The surface this nanobody covers is a stretch of β-strands and neighbouring loops, where hydrophobic side chains and exposed backbone lie among charged residues. It belongs to a GreA/GreB C-terminal domain-containing transcription elongation factor from Falsihalocynthiibacter arcticus.

Target: MALRVSIILLYRRCRFFSGKFVVAFGAEVDVMAEDDTRRTFRIVGEDEADPAHGLIAPYSPLGDALLSAELGSIVEWRKPAGTVDLVIVAIRFP

Starting nanobody: QVQLVESGGGLVQAGGSLRLSCAASGSVSSIDSYGWYRQAPGKQRELVAAIDYEGNPLYADSVKGRFTLSRDNAKNTVYLQMNSLKPEDTAVYYCNVISKRQYWGQGTQVTVSS

Modelled complex:
């Protein structure tokens, strides 16, 4: 609990790091899979998480993979059926 | 394959303006985002601005309020309007597109004299 909160606060402070724009808490993120599937996720608090509607907790496998990833980079999403590579194609801070 | 042609760079006095253009050709239907990056001598390449397929822009803090990024989807072209230029804006500016991978232009020099 306390460790998770501290990690979230650290990610909130790093929206723009070393001349790079990165996924941070509260960001809306568009990703592209190799099969041309485009998905939109938003990094939200644990109590607001709803993976079926793209609302992802920071500590989840997908949330952890997305946080601090820079625009244009590739991240791995570990799913039960296997690992999927996702390209970060857009980042928004609504 | 996506090819990028940058234009609009040059020499300008501090306080002046320049407009950079980047035209994309090839497999353009797969482009999600355009961006401009810059690299000054001895420094790492840094993001200046990016714009997603819905037209939502994203700017580095150092250029907010001075630079404006826009895209013309009919021409597959992105524009960076740079106003109130400072000597620290001197760099090679690179156009970037993101689809299933990143594509980069050759770069265009912007030099701001004091």
């Amino acid at each position: 609990m306390a460790l998770r909160v501290s990690i979230i606060l650290l990610y909130r402070r790093c929206r723009f790091f070393s001349g790079k724009f990165v996924v941070a808490f509260g960001a809306e993120v568009d990703v592209m899979a190799e099969d041309d599937t485009r998905r939109t996720f938003r990094i939200v608090g644990e109590d607001e998480a709803d993976p079926a509607h793209g609302l992802i907790a920071p500590y989840s496998p997908l949330g952890d993979a997305l946080l601090s990833a820079e625009l244009g980079s590739i991240v791995e999403w570990r799913k039960p059926a296997g690992t999927v590579d996702l390209v970060i194609v857009a980042i928004r801070f609504p | 394959q996506v090819q990028l042609v940058e234009s609009g760079g040059g020499l300008v006095q501090a306080g002046g303006s320049l407009r950079l253009s980047c035209a994309a050709s090839g497999s353009v239907s797969s482009i999600d985002s355009y961006g401009w990056y810059r690299q000054a001598p001895g420094k790492q390449r840094e993001l200046v601005a990016a714009i997603d397929y819905e037209g939502n822009p994203l700017y580095a803090d150092s250029v907010k309020g001075r630079f404006t990024l826009s895209r013309d989807n009919a021409k597959n072209t992105v524009y960076l309007q740079m106003n109130s230029l400072k000597p620290e804006d001197t760099a090679v500016y690179y156009c970037n597109v993101i689809s299933k991978r990143q594509y980069w232009g050759q770069g265009t020099q912007v030099t701001v004299s004091s």

Numbering is sequential along each chain, with no antibody scheme. Every structure here is computed, and every verdict on binding comes from a prediction of the interface rather than a measurement.

## Design 1: Y59I and I98L

Applied to the starting binder, Y59I and I98L are predicted to be highly detrimental to binding. Y59 in CDR2 only grazes target F21, while I98 in CDR3 rests against target L71, G72 and V89. The mutant has no reliable pose. The fuller contacts of I98 make its change of branching the likelier cause, but the pair is not separated.

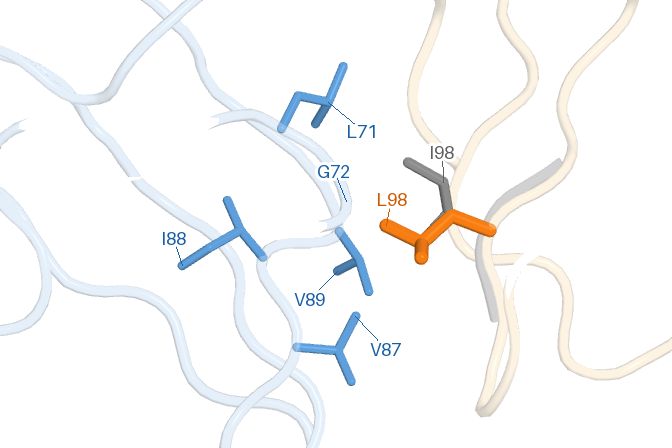
I98L laid onto the earlier pose near target L71, G72 and V89, with the old side chain gray, the new one orange and the target's residues blue. Each close-up shows one of several predicted models, with close polar atoms joined by dashes; a bond that most other predictions lack is treated as absent in the text.

## Design 2: K100M

Adding K100M to the starting binder should make binding much weaker. K100 in CDR3 forms a salt bridge with target D36 and a hydrogen bond to the backbone of target E34. Methionine has similar reach but lacks the charged amine that makes both, which probably explains why the model cannot place the binder with confidence.

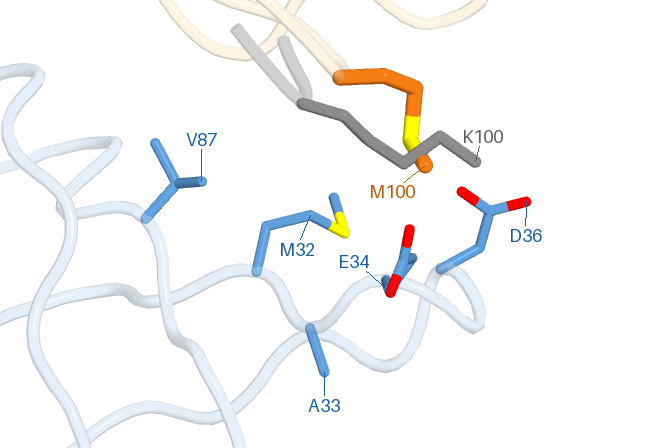
K100M laid onto the earlier pose, near target E34 and D36.

## Design 3: L58E and Q102G

L58E with Q102G appears severely detrimental to predicted binding, and no convincing complex emerges. In the starting design, L58 in CDR2 lies against target F21, and Q102 in CDR3 hydrogen-bonds to the backbone of target G72. One mutation puts a charge beside an aromatic ring and the other removes a side chain, so either could be responsible.

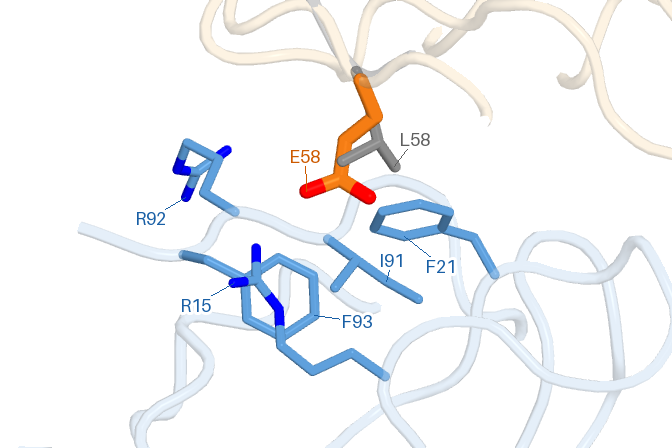
L58E laid onto the earlier pose, near target F21, I91 and R92.

## Design 4: D32Y and S33N

For modelled binding to the target, the CDR1 pair D32Y and S33N is beneficial. D32 has a salt bridge with target R38 and touches target V89. Tyrosine gives up the bridge but spreads across target M32, R38 and V89. N33 keeps serine's hydrogen bond to the V89 backbone and also reaches target L71.

In CDR2, Y53 gains a hydrogen bond to target D30, and E54 a salt bridge with target R92. Broader coverage seems to outweigh the lost charge pair, though the credit is shared. Both mutations carry forward in what is now the best design so far.

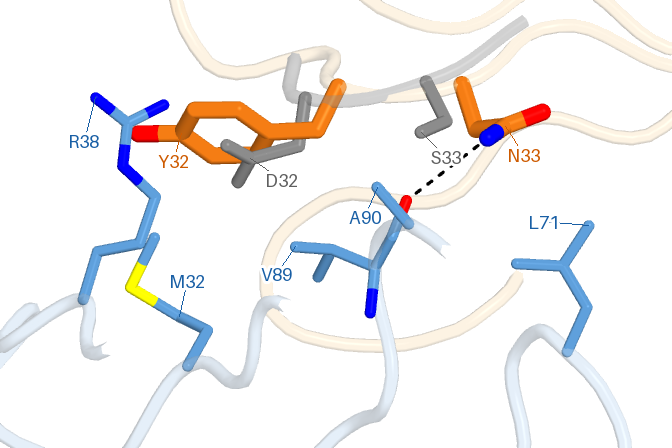
D32Y and S33N with target M32, R38, L71 and V89.

## Design 5: Y32V and S99D

As long as Y32V and S99D are included, the binder is expected to fall far short of the best design so far. Valine is probably too small to span target M32, R38 and V89 as tyrosine does. Aspartate brings a charge to CDR3, where serine brushes the hydrophobic target residues M32, V87 and V89. With no dependable pose, both explanations remain open.

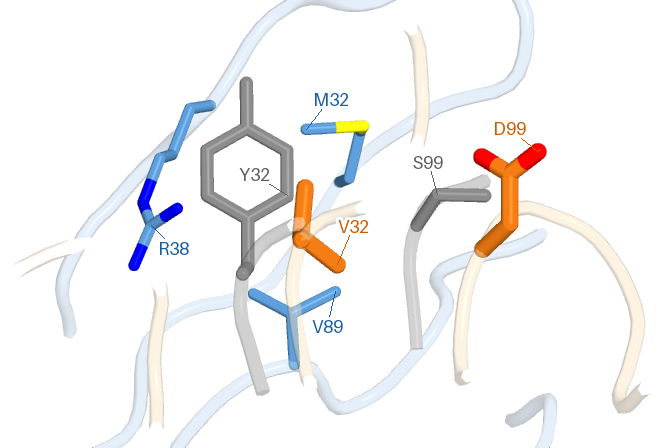
Y32V and S99D with target M32, R38 and V89.

## Design 6: D52I

Applied to this binder, D52I is predicted to be very damaging to binding. D52 in CDR2 forms a salt bridge with target R92, which isoleucine cannot do, and the binder no longer docks convincingly. This lone mutation suggests that the arginine needs an acidic partner here.

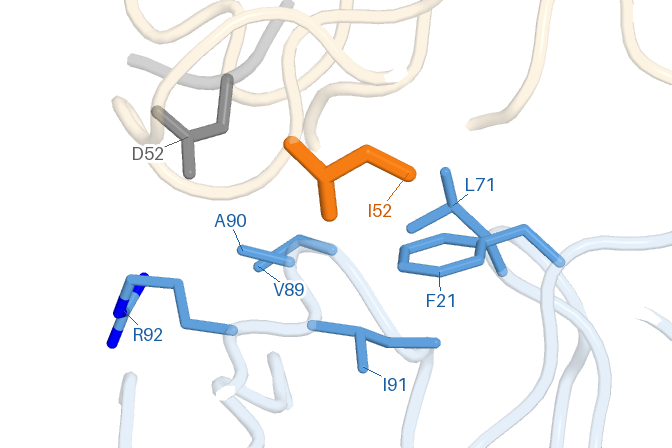
D52I laid onto the earlier pose, near target A90, I91 and R92.

## Design 7: N33S and L58Q

Adding N33S and L58Q should make binding weaker. The restored serine barely reaches target V89, losing asparagine's backbone hydrogen bond and its contact with target L71. L58 by now touches target F16 and F21, and the more polar glutamine keeps only F21. The binder's Y53 also lets go of target D30, and its E54 of target R92. This hints that N33 helps seat the binder, although L58Q may contribute.

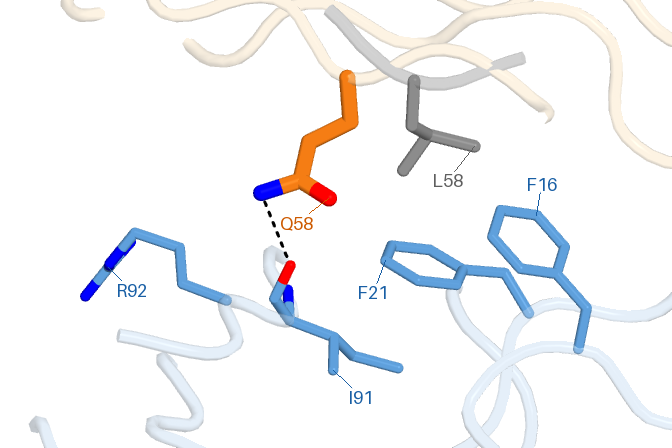
L58Q with target F16, F21 and R92.

## Design 8: L58F and R101H

L58F with R101H appears detrimental to predicted binding. Phenylalanine keeps target F21 but loses F16. In CDR3, R101 has no lasting contact, and histidine only skims target I74. The pose shifts: binder Y32 leaves target R38 for D36 and V87, while binder N33 leaves target L71 and moves its backbone hydrogen bond from V89 to I88. The larger ring may push the binder into this less favorable position.

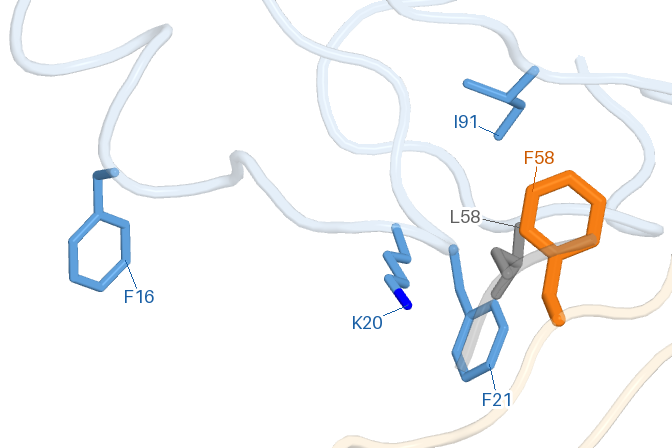
L58F with target F16, K20 and F21.

## Design 9: L58P

For computed binding, L58P is beneficial. Proline stays against target F21 and gives up leucine's contact with F16. Binder D52 settles against target A90 and R92, while Y53 loses some packing with target D30 and E54 comes near the like-charged target E28. These contacts do not clearly explain the gain, though a compact, rigid residue may help CDR2 sit closer. L58P joins the best design so far.

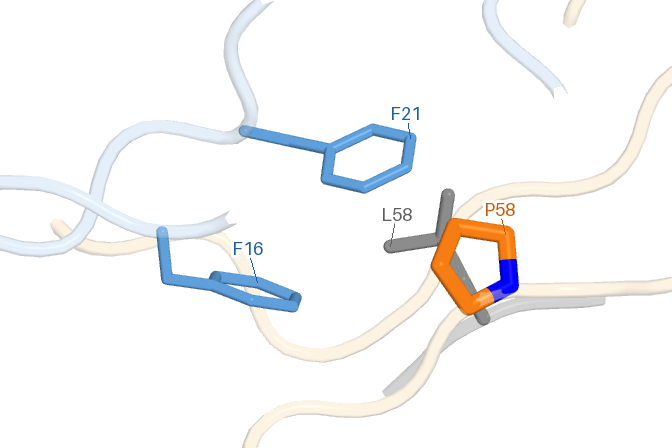
L58P with target F16 and F21.

## Design 10: D52E

With D52E included, the binder is expected to underperform the best design so far by a wide margin. Glutamate keeps the salt bridge with target R92 and the packing against A90 and R92. The visible change is at binder E54, which loses R92 and moves away from target E28. The extra methylene may displace the loop, but the contacts hardly account for so large a drop. Charge alone seems insufficient at position 52.

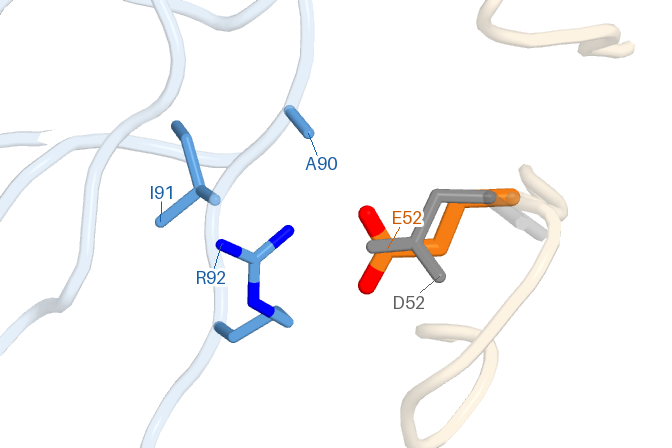
D52E with target A90, I91 and R92.

## Design 11: N56S

Applied to this binder, N56S is predicted to be about neutral for binding. Neither asparagine nor serine at this CDR2 position holds a steady contact with the target in this pose, so the exchange probably has little to disturb. N56 stays.

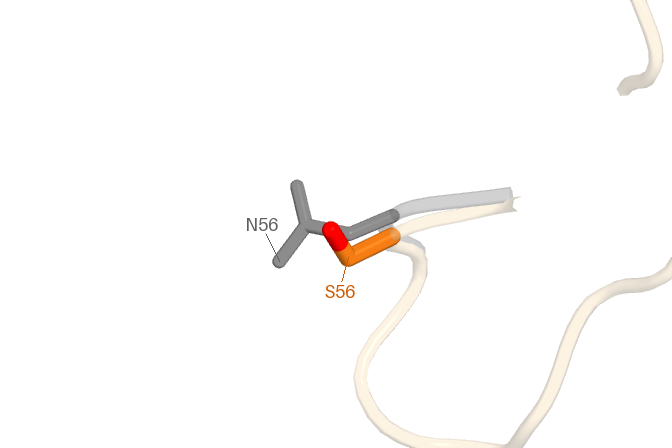
N56S, with no target residue close enough to be drawn.

## Design 12: E54R and S99Y

Adding E54R and S99Y should weaken binding. Binder E54 forms a salt bridge with target R92 while lying close to the acidic target E28. Arginine still touches R92, but now as a like charge, and finds no salt bridge in exchange. Y99 loses serine's light contact with target V87 and V89. The cost could come from either position.

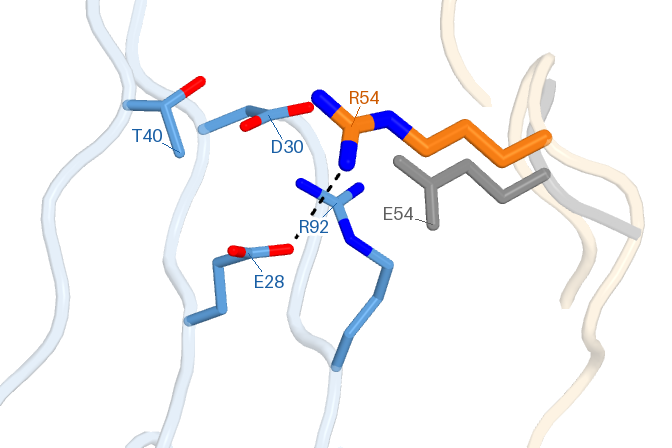
E54R with target E28, D30 and R92.

## Design 13: A50F and P58V

A50F with P58V appears strongly detrimental to predicted binding, leaving the binder's position uncertain. A50 in CDR2 just touches target L71, and there may be no room for a phenyl ring. Valine could still meet target F21 but lacks proline's constraint on the backbone. Neither effect is isolated.

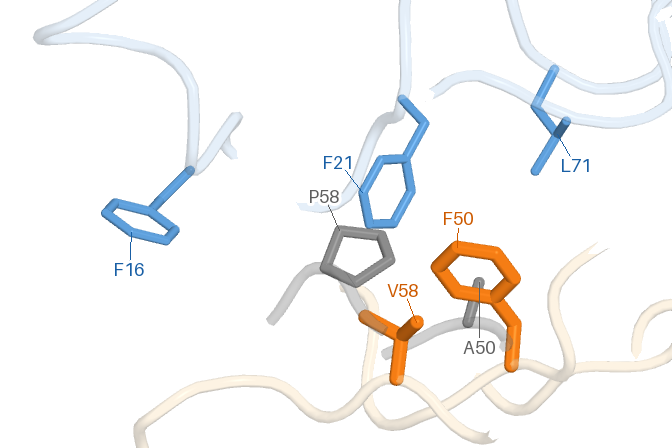
A50F and P58V with target F16, F21 and L71.

## Design 14: E54R and P57A

For modelled binding, E54R with P57A is beneficial. Arginine again trades the salt bridge with target R92 for a like-charge contact, but this time it forms a salt bridge with target E28. Binder N56 also comes to rest on R92. Position 57 has no steady contact as proline or alanine, so removing the proline may free CDR2 to bring R54 to E28. The absence of S99Y could also explain the contrast with design 12. Both mutations enter the best design so far.

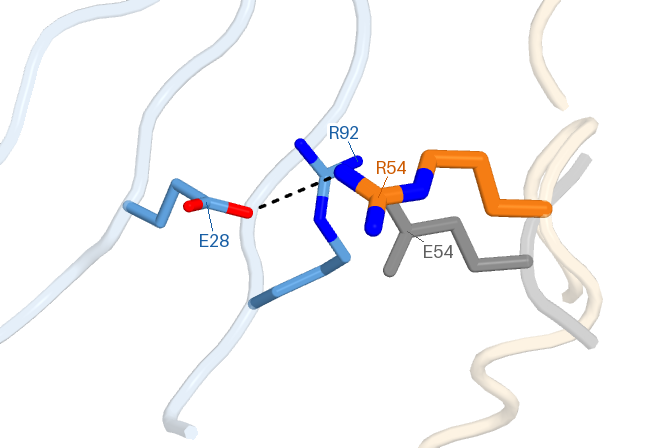
E54R with target E28 and R92.

## Design 15: P58Y and I98L

As long as P58Y and I98L are included, the binder is expected to trail the best design so far. Beyond proline's contact with target F21, tyrosine reaches K20 and L71 and hydrogen-bonds to the I91 backbone. L98 keeps target G72 but exchanges L71 and V89 for V87. The pose shifts, separating binder Y32 from target R38, N33 from target L71, and E46 from target G19. The new contacts apparently do not repay these losses.

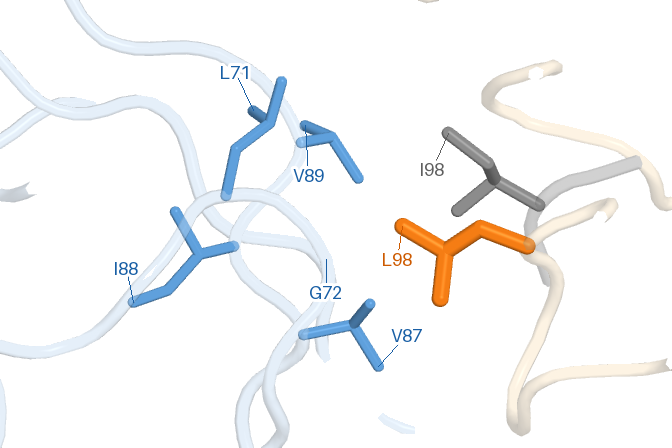
I98L with target L71, G72, V87 and V89.

## Design 16: R54E and I98R

Applied to this binder, R54E and I98R are predicted to be detrimental to binding. Glutamate gives up target E28 for salt bridges with target R38 and R92, close to the like-charged D30. R98 hydrogen-bonds to the target G72 backbone and touches I74 and V87, but leaves L71 and V89. The pose shifts, and binder Y32 and N33 change partners much as in design 8. Losing isoleucine's hydrophobic fit is a plausible cause, though R54E may share the blame.

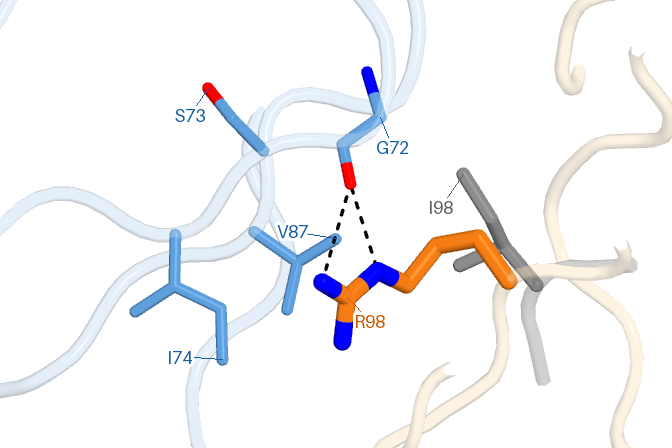
I98R, with the old binder laid onto the new pose, near target G72, I74 and V87.

## What the target wants

Design 14 is the best overall, carrying D32Y, S33N, E54R, P57A and L58P. It is predicted to bind far better than the starting nanobody, with a confidently modelled interface.

Final nanobody: QVQLVESGGGLVQAGGSLRLSCAASGSVSSIYNYGWYRQAPGKQRELVAAIDYRGNAPYADSVKGRFTLSRDNAKNTVYLQMNSLKPEDTAVYYCNVISKRQYWGQGTQVTVSS

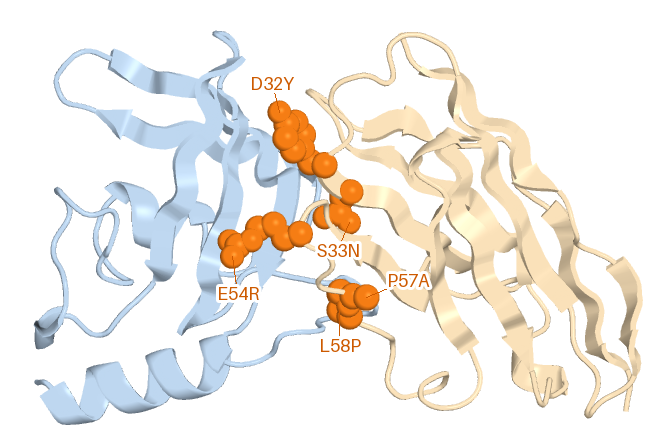
The whole final complex, with the target pale blue, the binder pale orange and the side chains that differ from the start as orange spheres.

The predictions favor covering the target's hydrophobic patch around M32, L71 and V89 with an aromatic at binder position 32, asparagine at 33 to hydrogen-bond to the V89 backbone, and isoleucine at 98. Target F21 is best met by a compact proline at binder position 58. Binder Y53 hydrogen-bonds to target D30 and R38, and Q102 to the G72 backbone. The framework takes part too, with L47 against target F16 and F21 and bonded to the G19 backbone, and R45 paired with target E70.

Among charged positions, single mutations give the clearest guidance: the predictions favor a short acid at 52 for target R92 and lysine at 100 for target D36. Arginine at 54, facing target E28, is favored alongside A57, and position 56 tolerates serine.

They argue against lengthening or neutralizing D52 and against removing the charge of K100. More tentatively, since these changes come only in pairs, they disfavor replacing I98, shrinking Y32, enlarging A50, adding charge or bulk at 99, and placing polar or aromatic side chains at 58. Every design that shifts the pose and draws binder Y32 away from target R38 is predicted to bind more weakly, even when it gains contacts elsewhere.